A binder for the surface-adhesin protein E-like domain of a Burkholderiaceae protein faced a mixed chemical problem. The site combined methionines and aromatic rings, which are readily buried, with loop aspartates, which give up their water at a cost unless polar partners replace it.

Target sequence: MKRSALAGAMLAFMINGACAANWTTLIEGSTTAVYVDTSSVVHDKNLTRTRVRVVFGDPQPYSAPFPTKSMVSLWSFNCADKTWSMGETTMVGTAPGEVSVSPEYPDDYDNVVPDSMQKLVMDYVCKKS

Starting nanobody: EVQLVESGGGLVQTGDSLRLSCAASGSSFNPFGMAWFRQAPGKQRELVARVWFVFSPSYADFAKVRFTISRDTAKQTVYLQMSSLRPEDTAVYYCAVRTIRYDYWGQGTQVTVSS

A model of the two together, with the target as the first chain:
């Protein structure tokens, strides 16, 4: 299976069948809101993967051919090393049809920065044993 | 096709500061990820700093106090501000960017820090 999130209609269907997306709010501020899809959390050895939604108070000017108002991204964490990787990301603008999808990236893990959205999500999904 | 143009390298002394630039050219280009890597003679290439989208930049341990990655979205340029340079920072510094479709690398800029 090449891509876990979109490996095929049957896999996506099975993931959605009993518990569709269950967005839990981690923070809602005037500049940023962050949500985790708790039904998407997968623990695989040293890695924990989850879908994350980020909504911006002001649309962000990077990446997509339009300013990005919100995004849903697959984040992978190495809970032991406190590192993370950004997977496939859907970016949505403010106008109808403004949707862009990034490809999957190689396994690039970066340190999770203190006081970051990544730290917030990591603390939530990397529960202590 | 996108071409990355690195600049700002050179010979400096221990304790000096240097700012590297990486500008994209050749097309309208909104990178999703930007990074600096470095490679000293006889060593493996190593990450210096990376920023994904609008998220906080991450740094290698040797860089997180002395170096700062930033970008100017209007110019589609990413910078690496290096301060308190040491001889062990001597390396070729490479810019790398990721777009929605492709990964691109610059050809590198030499930084030499003398004692």
């Amino acid at each position: 299976m090449k891509r876990s999130a979109l490996a095929g209609a049957m896999l996506a269907f099975m993931i959605n069948g009993a518990c569709a997306a269950n967005w839990t709010t981690l923070i809602e501020g005037s500049t940023t809101a962050v949500y985790v899809d708790t039904s998407s959390v997968v623990h695989d050895k040293n890695l924990t993967r989850t879908r994350v939604r980020v909504v911006f108070g002001d649309p962000q000017p990077y990446s997509a051919p339009f300013p990005t108002k919100s995004m849903v991204s697959l984040w992978s964490f190495n809970c032991a090393d406190k590192t993370w990787s950004m997977g496939e990301t859907t970016m949505v603008g403010t106008a109808p049809g403004e949707v862009s999808v990034s490809p999957e990236y190689p396994d690039d893990y970066d340190n999770v920065v203190p006081d970051s959205m990544q730290k917030l999500v990591m603390d939530y999904v990397c529960k202590k044993s | 096709e996108v071409q990355l143009v690195e600049s700002g390298g050179g010979l400096v002394q221990t304790g000096d500061s240097l700012r590297l630039s990486c500008a994209a050219s050749g097309s309208s280009f909104n990178p999703f990820g930007m990074a600096w890597f470095r490679q000293a003679p006889g060593k493996q290439r190593e990450l210096v700093a990376r920023v994904w989208f609008v998220f906080s930049p991450s740094y290698a341990d040797f860089a997180k106090v002395r170096f700062t990655i930033s970008r100017d979205t209007a110019k589609q340029t990413v910078y690496l501000q290096m301060s308190s340079l040491r001889p062990e920072d001597t390396a070729v510094y490479y810019c790398a960017v990721r777009t929605i479709r492709y990964d691109y690398w610059g050809q590198g800029t030499q930084v030499t820090v003398s004692s």

Residues were numbered sequentially along each chain, not by an antibody scheme. All structures and outcomes were computer predictions rather than laboratory measurements. Each design was built on, and compared with, the best so far, called the template.

## Design 1: Serine, arginine and isoleucine

Ser58Ala + Arg98His + Ile100Val ranked far worse, with no reliable docking. Arg98, in CDR3, had lain against target Tyr105 and formed a salt bridge with Asp108; the other two residues had only grazed the target. Shorter, mostly neutral histidine probably could not replace arginine, although no edit was isolated.

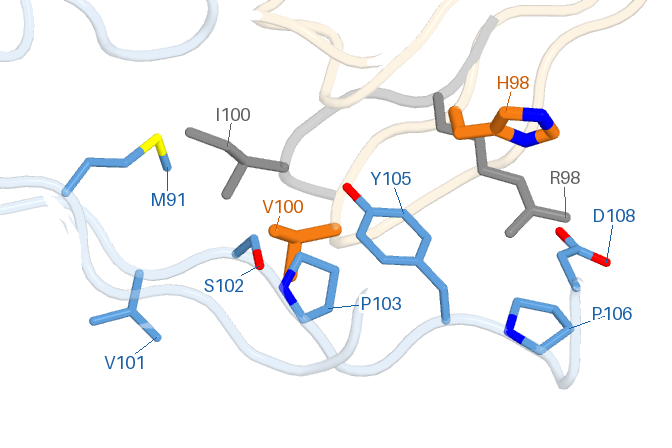
Ile100Val and Arg98His, overlaid on the earlier pose near target Tyr105 and Asp108, with old side chains gray, new ones orange and target residues blue. Here and below, any dashes link polar atoms that lie close in one sampled model; the text follows the consensus of the predictions, so the two can differ.

## Design 2: The arginines

With Arg50Asn + Arg98Lys + Arg101Val, computed binding went down sharply and the pose became uncertain. Arg50, in CDR2, had paired with target Asp110, whereas Arg101 had no lasting contact. Lysine preserved the charge at 98, but the other edits removed positive charge, a plausible handicap against acidic residues.

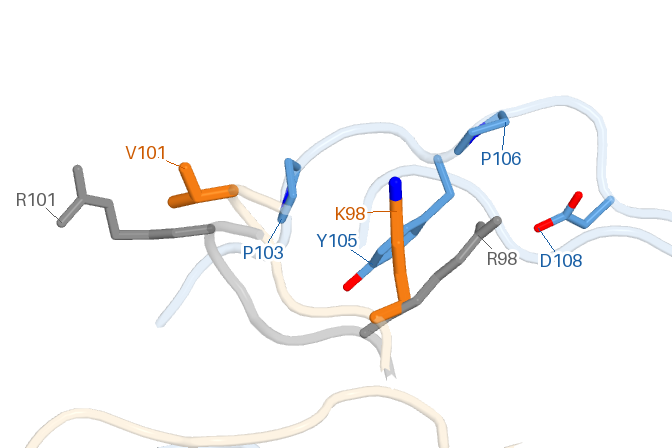
Arg98Lys and Arg101Val, overlaid on the earlier pose near target Tyr105 and Asp108.

## Design 3: CDR1 and CDR3

Phe32Leu + Tyr102Gly + Asp103Tyr ranked far better and became the template. Leu32 retained target Met91 from phenylalanine's broader contacts. Gly102 made a backbone hydrogen bond to target Tyr105, where tyrosine had made no steady contact. Tyr103 packed against target Tyr105 and Asp108 and hydrogen-bonded to the latter. Removing an aspartate near this acidic loop may also have relieved repulsion, but the gain belonged to the edits jointly.

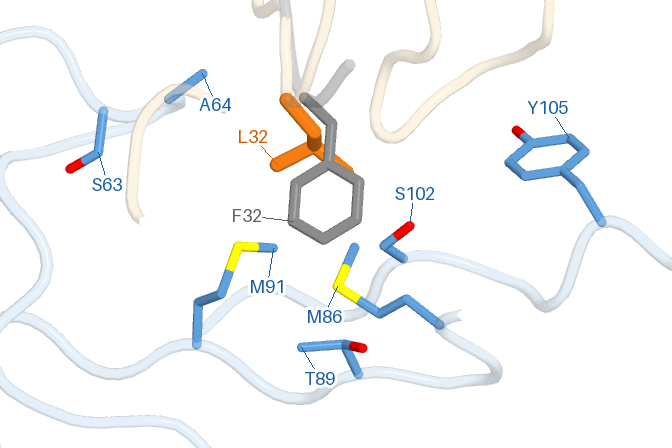
Phe32Leu near target Met86, Thr89 and Met91.

## Design 4: Position 59

Tyr59Met was far inferior by the score. This CDR2 residue's backbone hydrogen bond to target Asn111 survived, so its own contacts did not explain the decline. Elsewhere, Arg98 lost its salt bridge to target Asp108, and Ile100 moved from target Ser102 to Pro65.

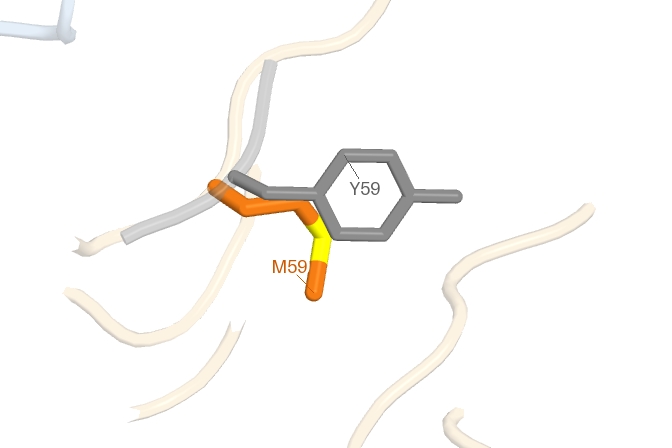
Tyr59Met, with no target residue near enough to be drawn.

## Design 5: Across the loops

Asn30Leu + Phe55Ser + Tyr103Val sent computed binding far down and left no dependable pose. Phe55, in CDR2, had nestled among target Met71, Trp75, Trp84, Met86 and Met117, a hydrophobic pocket that small, polar serine would fill poorly. Tyr103's hydrogen-bonding hydroxyl was also removed, and Asn30 had touched target Ala64 and Pro65, so the cause remained ambiguous.

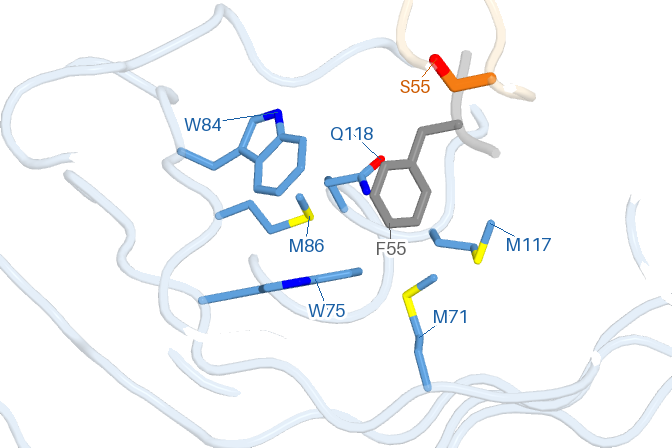
Phe55Ser, overlaid on the earlier pose among target Met71, Trp75, Trp84 and Met117.

## Design 6: A tryptophan and valines

Ser56Trp + Arg98Val + Ile100Val ranked far worse and could not be placed with confidence. Besides pairing with target Asp108, Arg98 had hydrogen-bonded to the backbone of target Met86, Gly87 and Pro103, which valine's side chain cannot do. Added bulk at 56, near target Val113, or shortening Ile100, against target Ser102, may have contributed.

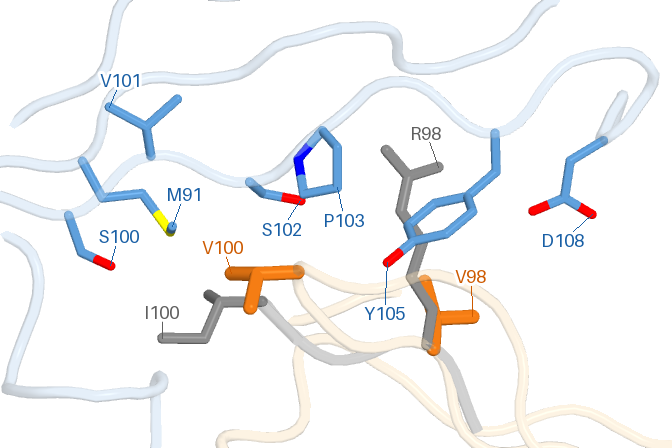
Arg98Val and Ile100Val, overlaid on the earlier pose near target Ser102, Tyr105 and Asp108.

## Design 7: Arginine at 103

Computed binding went down steeply with Tyr103Arg. Arginine only brushed target Pro106 and Asp108, losing tyrosine's packing and hydrogen bond without forming a salt bridge. Complementary charge apparently could not substitute for a well-seated ring.

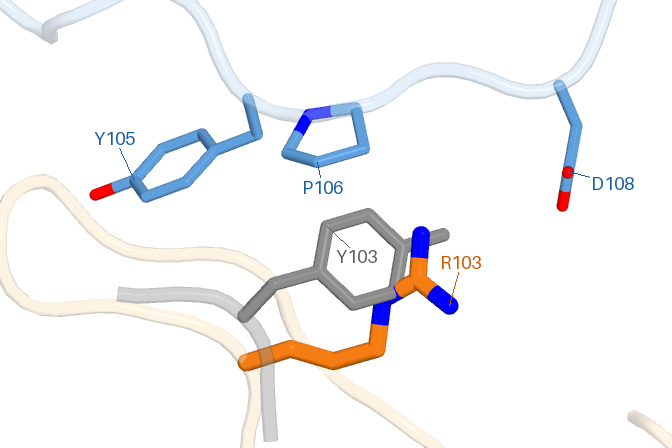
Tyr103Arg near target Tyr105, Pro106 and Asp108.

## Design 8: CDR1 and CDR2

Leu32Glu + Phe55Val + Tyr59Lys proved far inferior by the score. Glu32 left target Met91 for Tyr62 and Ser63 and hydrogen-bonded to Ser102. Val55 kept target Met71 and Met117 but lost Trp75, Trp84 and Met86, while Lys59 lost the backbone bond to target Asn111. An underfilled pocket was one likely cost among several.

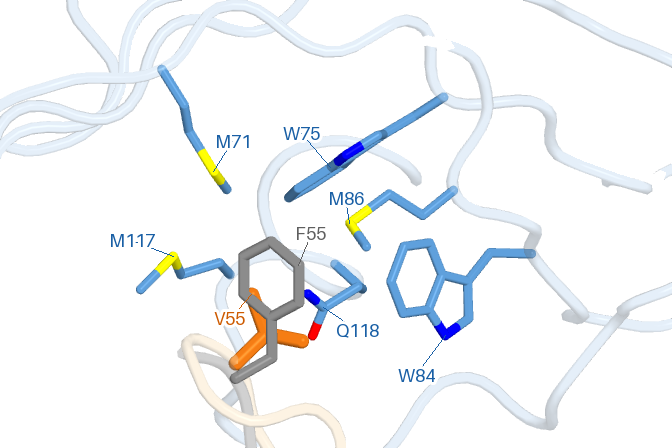
Phe55Val among target Met71, Trp75, Trp84 and Met117.

## Design 9: Serine at 103

Tyr103Ser ranked far worse. Serine scarcely reached target Tyr105 and made no bond to Asp108, suggesting that a hydroxyl was useful only when held far enough out. The binder's Leu47 and Ser58 also lost interactions with target Asp110.

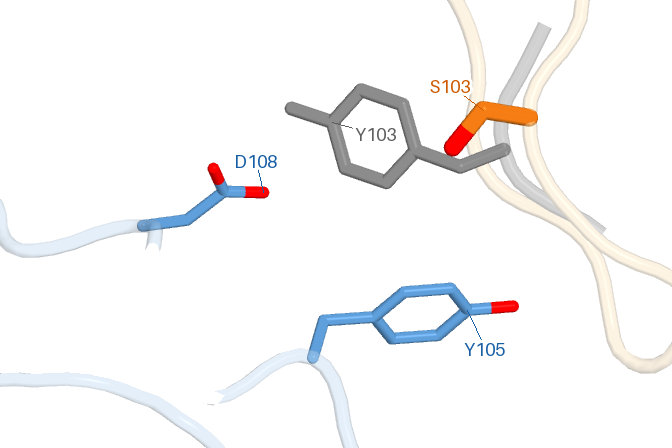
Tyr103Ser near target Tyr105 and Asp108.

## Design 10: Rings in CDR2

Trp52Tyr + Phe53His + Pro57Ile lowered computed binding greatly, and no credible pose emerged. Trp52 had served both chemistries of the site, packing against target Trp84 and Met86 while hydrogen-bonding to Asp110. Tyrosine may have missed that geometry. Phe53 and Pro57 had made only light contact but could have shaped the loop.

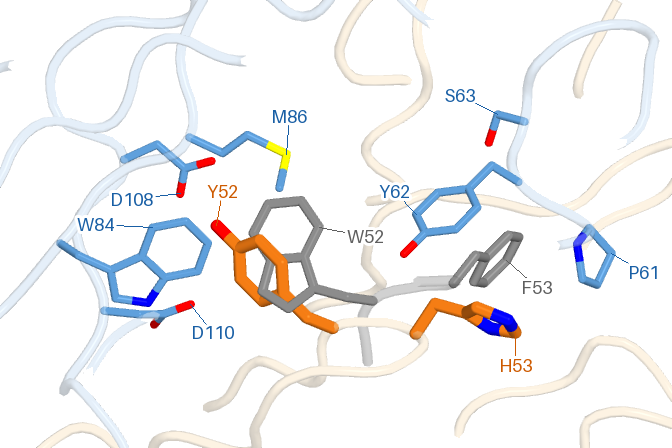
Trp52Tyr and Phe53His near target Tyr62, Trp84, Met86 and Asp110.

## Design 11: Positions 30, 53 and 57

Asn30Trp + Phe53Asp + Pro57Tyr ranked far worse, its placement unresolved. Tryptophan might have crowded target Ala64 and Pro65, aspartate put a charge near target Tyr62, and replacing proline removed a backbone restraint. These effects could not be separated.

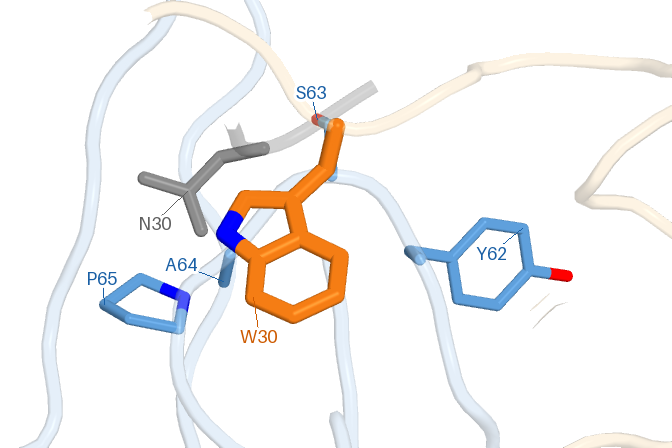
Asn30Trp, overlaid on the earlier pose near target Ser63, Ala64 and Pro65.

## Design 12: Histidine at 30

Asn30His was superior by the score and was carried forward as the template. This CDR1 residue kept its contacts with target Ala64 and Pro65, added Ser63 and hydrogen-bonded to the Ala64 backbone. A compact polar ring seemed to suit the loop, and neighboring Pro31 gained a backbone bond to target Ser63. Arg98's salt bridge and Ile100's contact with target Ser102 disappeared, as in Design 4, so those losses were evidently tolerable here.

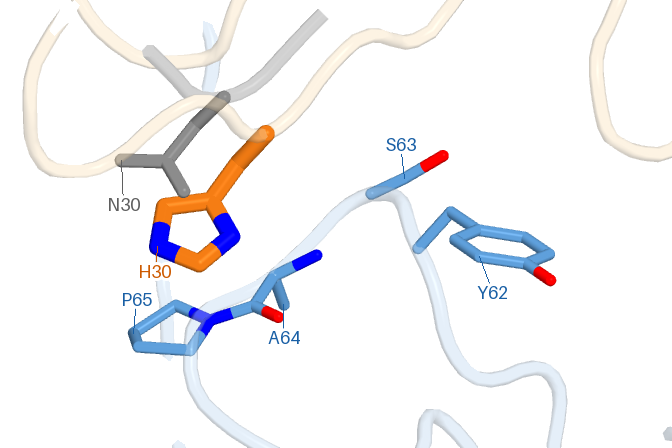
Asn30His beside target Ser63, Ala64 and Pro65.

## Design 13: Along CDR2

Arg50Lys + Val54Thr + Pro57Met drove computed binding far down, without a trustworthy pose. Arg50 had bridged target Asp108 and Asp110, a task probably harder for lysine's single amino group. Threonine introduced a hydroxyl where Val54 had packed against target Phe56, Gln60 and Met71, and methionine may have loosened the loop. Any of these could have mattered.

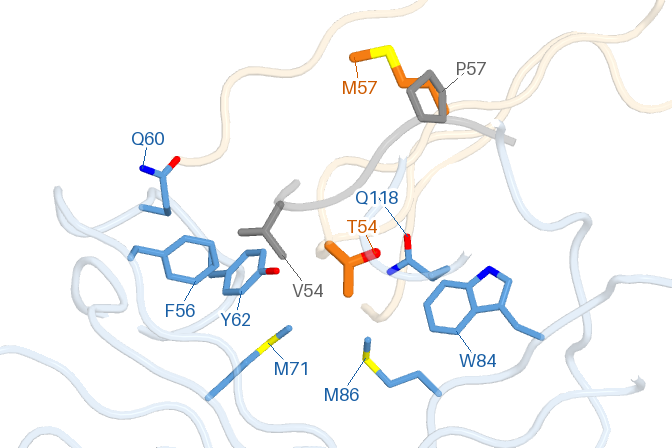
Val54Thr and Pro57Met near target Phe56, Gln60 and Met71.

## Design 14: Isoleucine at 103

Tyr103Ile ranked worse. Isoleucine still packed against target Tyr105 but lost both the packing and the hydrogen bond at Asp108. The decline was milder than with arginine or serine, although from a different template, suggesting that hydrophobic bulk supplied part of tyrosine's contribution.

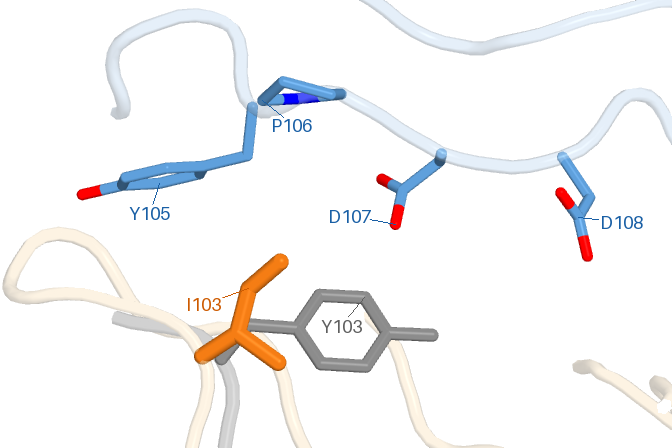
Tyr103Ile near target Tyr105 and Asp108.

## Design 15: Position 58

Ser58Pro was far inferior by the score. Serine had touched and hydrogen-bonded to target Asp110, whereas proline made no stable contact. The binder's Phe53 and Val54 also lost contact with target Tyr62 and Phe56, respectively, hinting that proline disturbed CDR2 more widely.

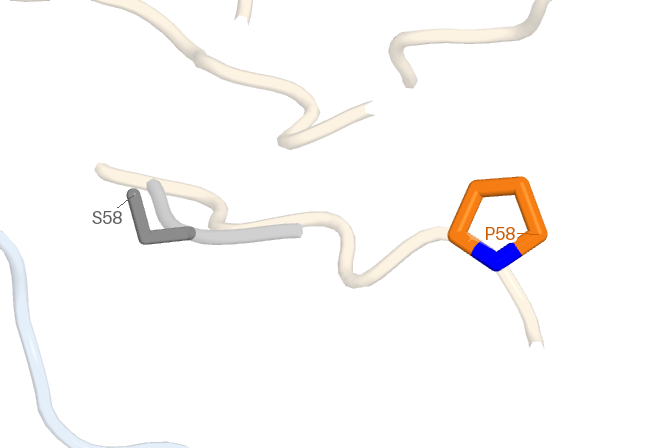
Ser58Pro, with the old binder overlaid on the new pose and no target residue near enough to be drawn.

## What the predictions favored

Design 12, carrying Asn30His + Phe32Leu + Tyr102Gly + Asp103Tyr, was the best overall. It ranked far better than the start and had a confidently predicted interface.

Final nanobody: EVQLVESGGGLVQTGDSLRLSCAASGSSFHPLGMAWFRQAPGKQRELVARVWFVFSPSYADFAKVRFTISRDTAKQTVYLQMSSLRPEDTAVYYCAVRTIRGYYWGQGTQVTVSS

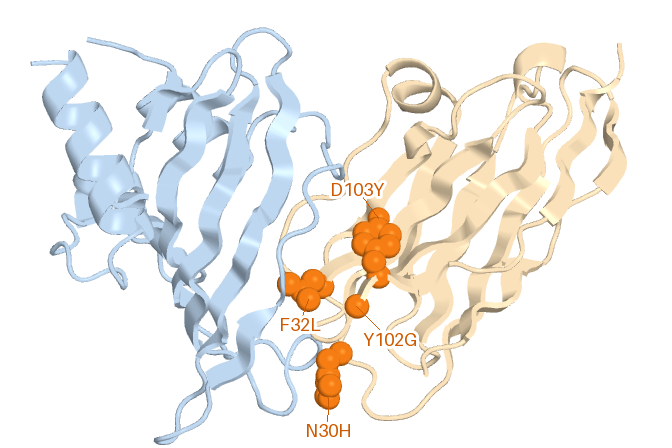
The final complex, with the target pale blue, the binder pale orange and changed side chains as orange spheres.

The predictions favored filling the target's methionine and tryptophan pocket with a large aromatic at binder position 55, flanked by Trp52 and nonpolar Val54. The target's acidic loop was best met by Arg50, Trp52 and Ser58 at Asp110, with Arg98 reaching the nearby target backbone. Support for most of these came from contacts and combined edits.

Single edits gave firmer evidence. Binder position 103 favored tyrosine, whose ring and hydroxyl could engage target Tyr105 and Asp108 together. Position 30 favored histidine against the target's Ser63 to Pro65 loop, position 58 serine over proline, and position 59 tyrosine over methionine. Leu32 and Gly102 were supported only alongside Tyr103. The predictions discouraged designs that shrank the pocket residue, replaced the interface arginines even with lysine, or gave up the ring at 103.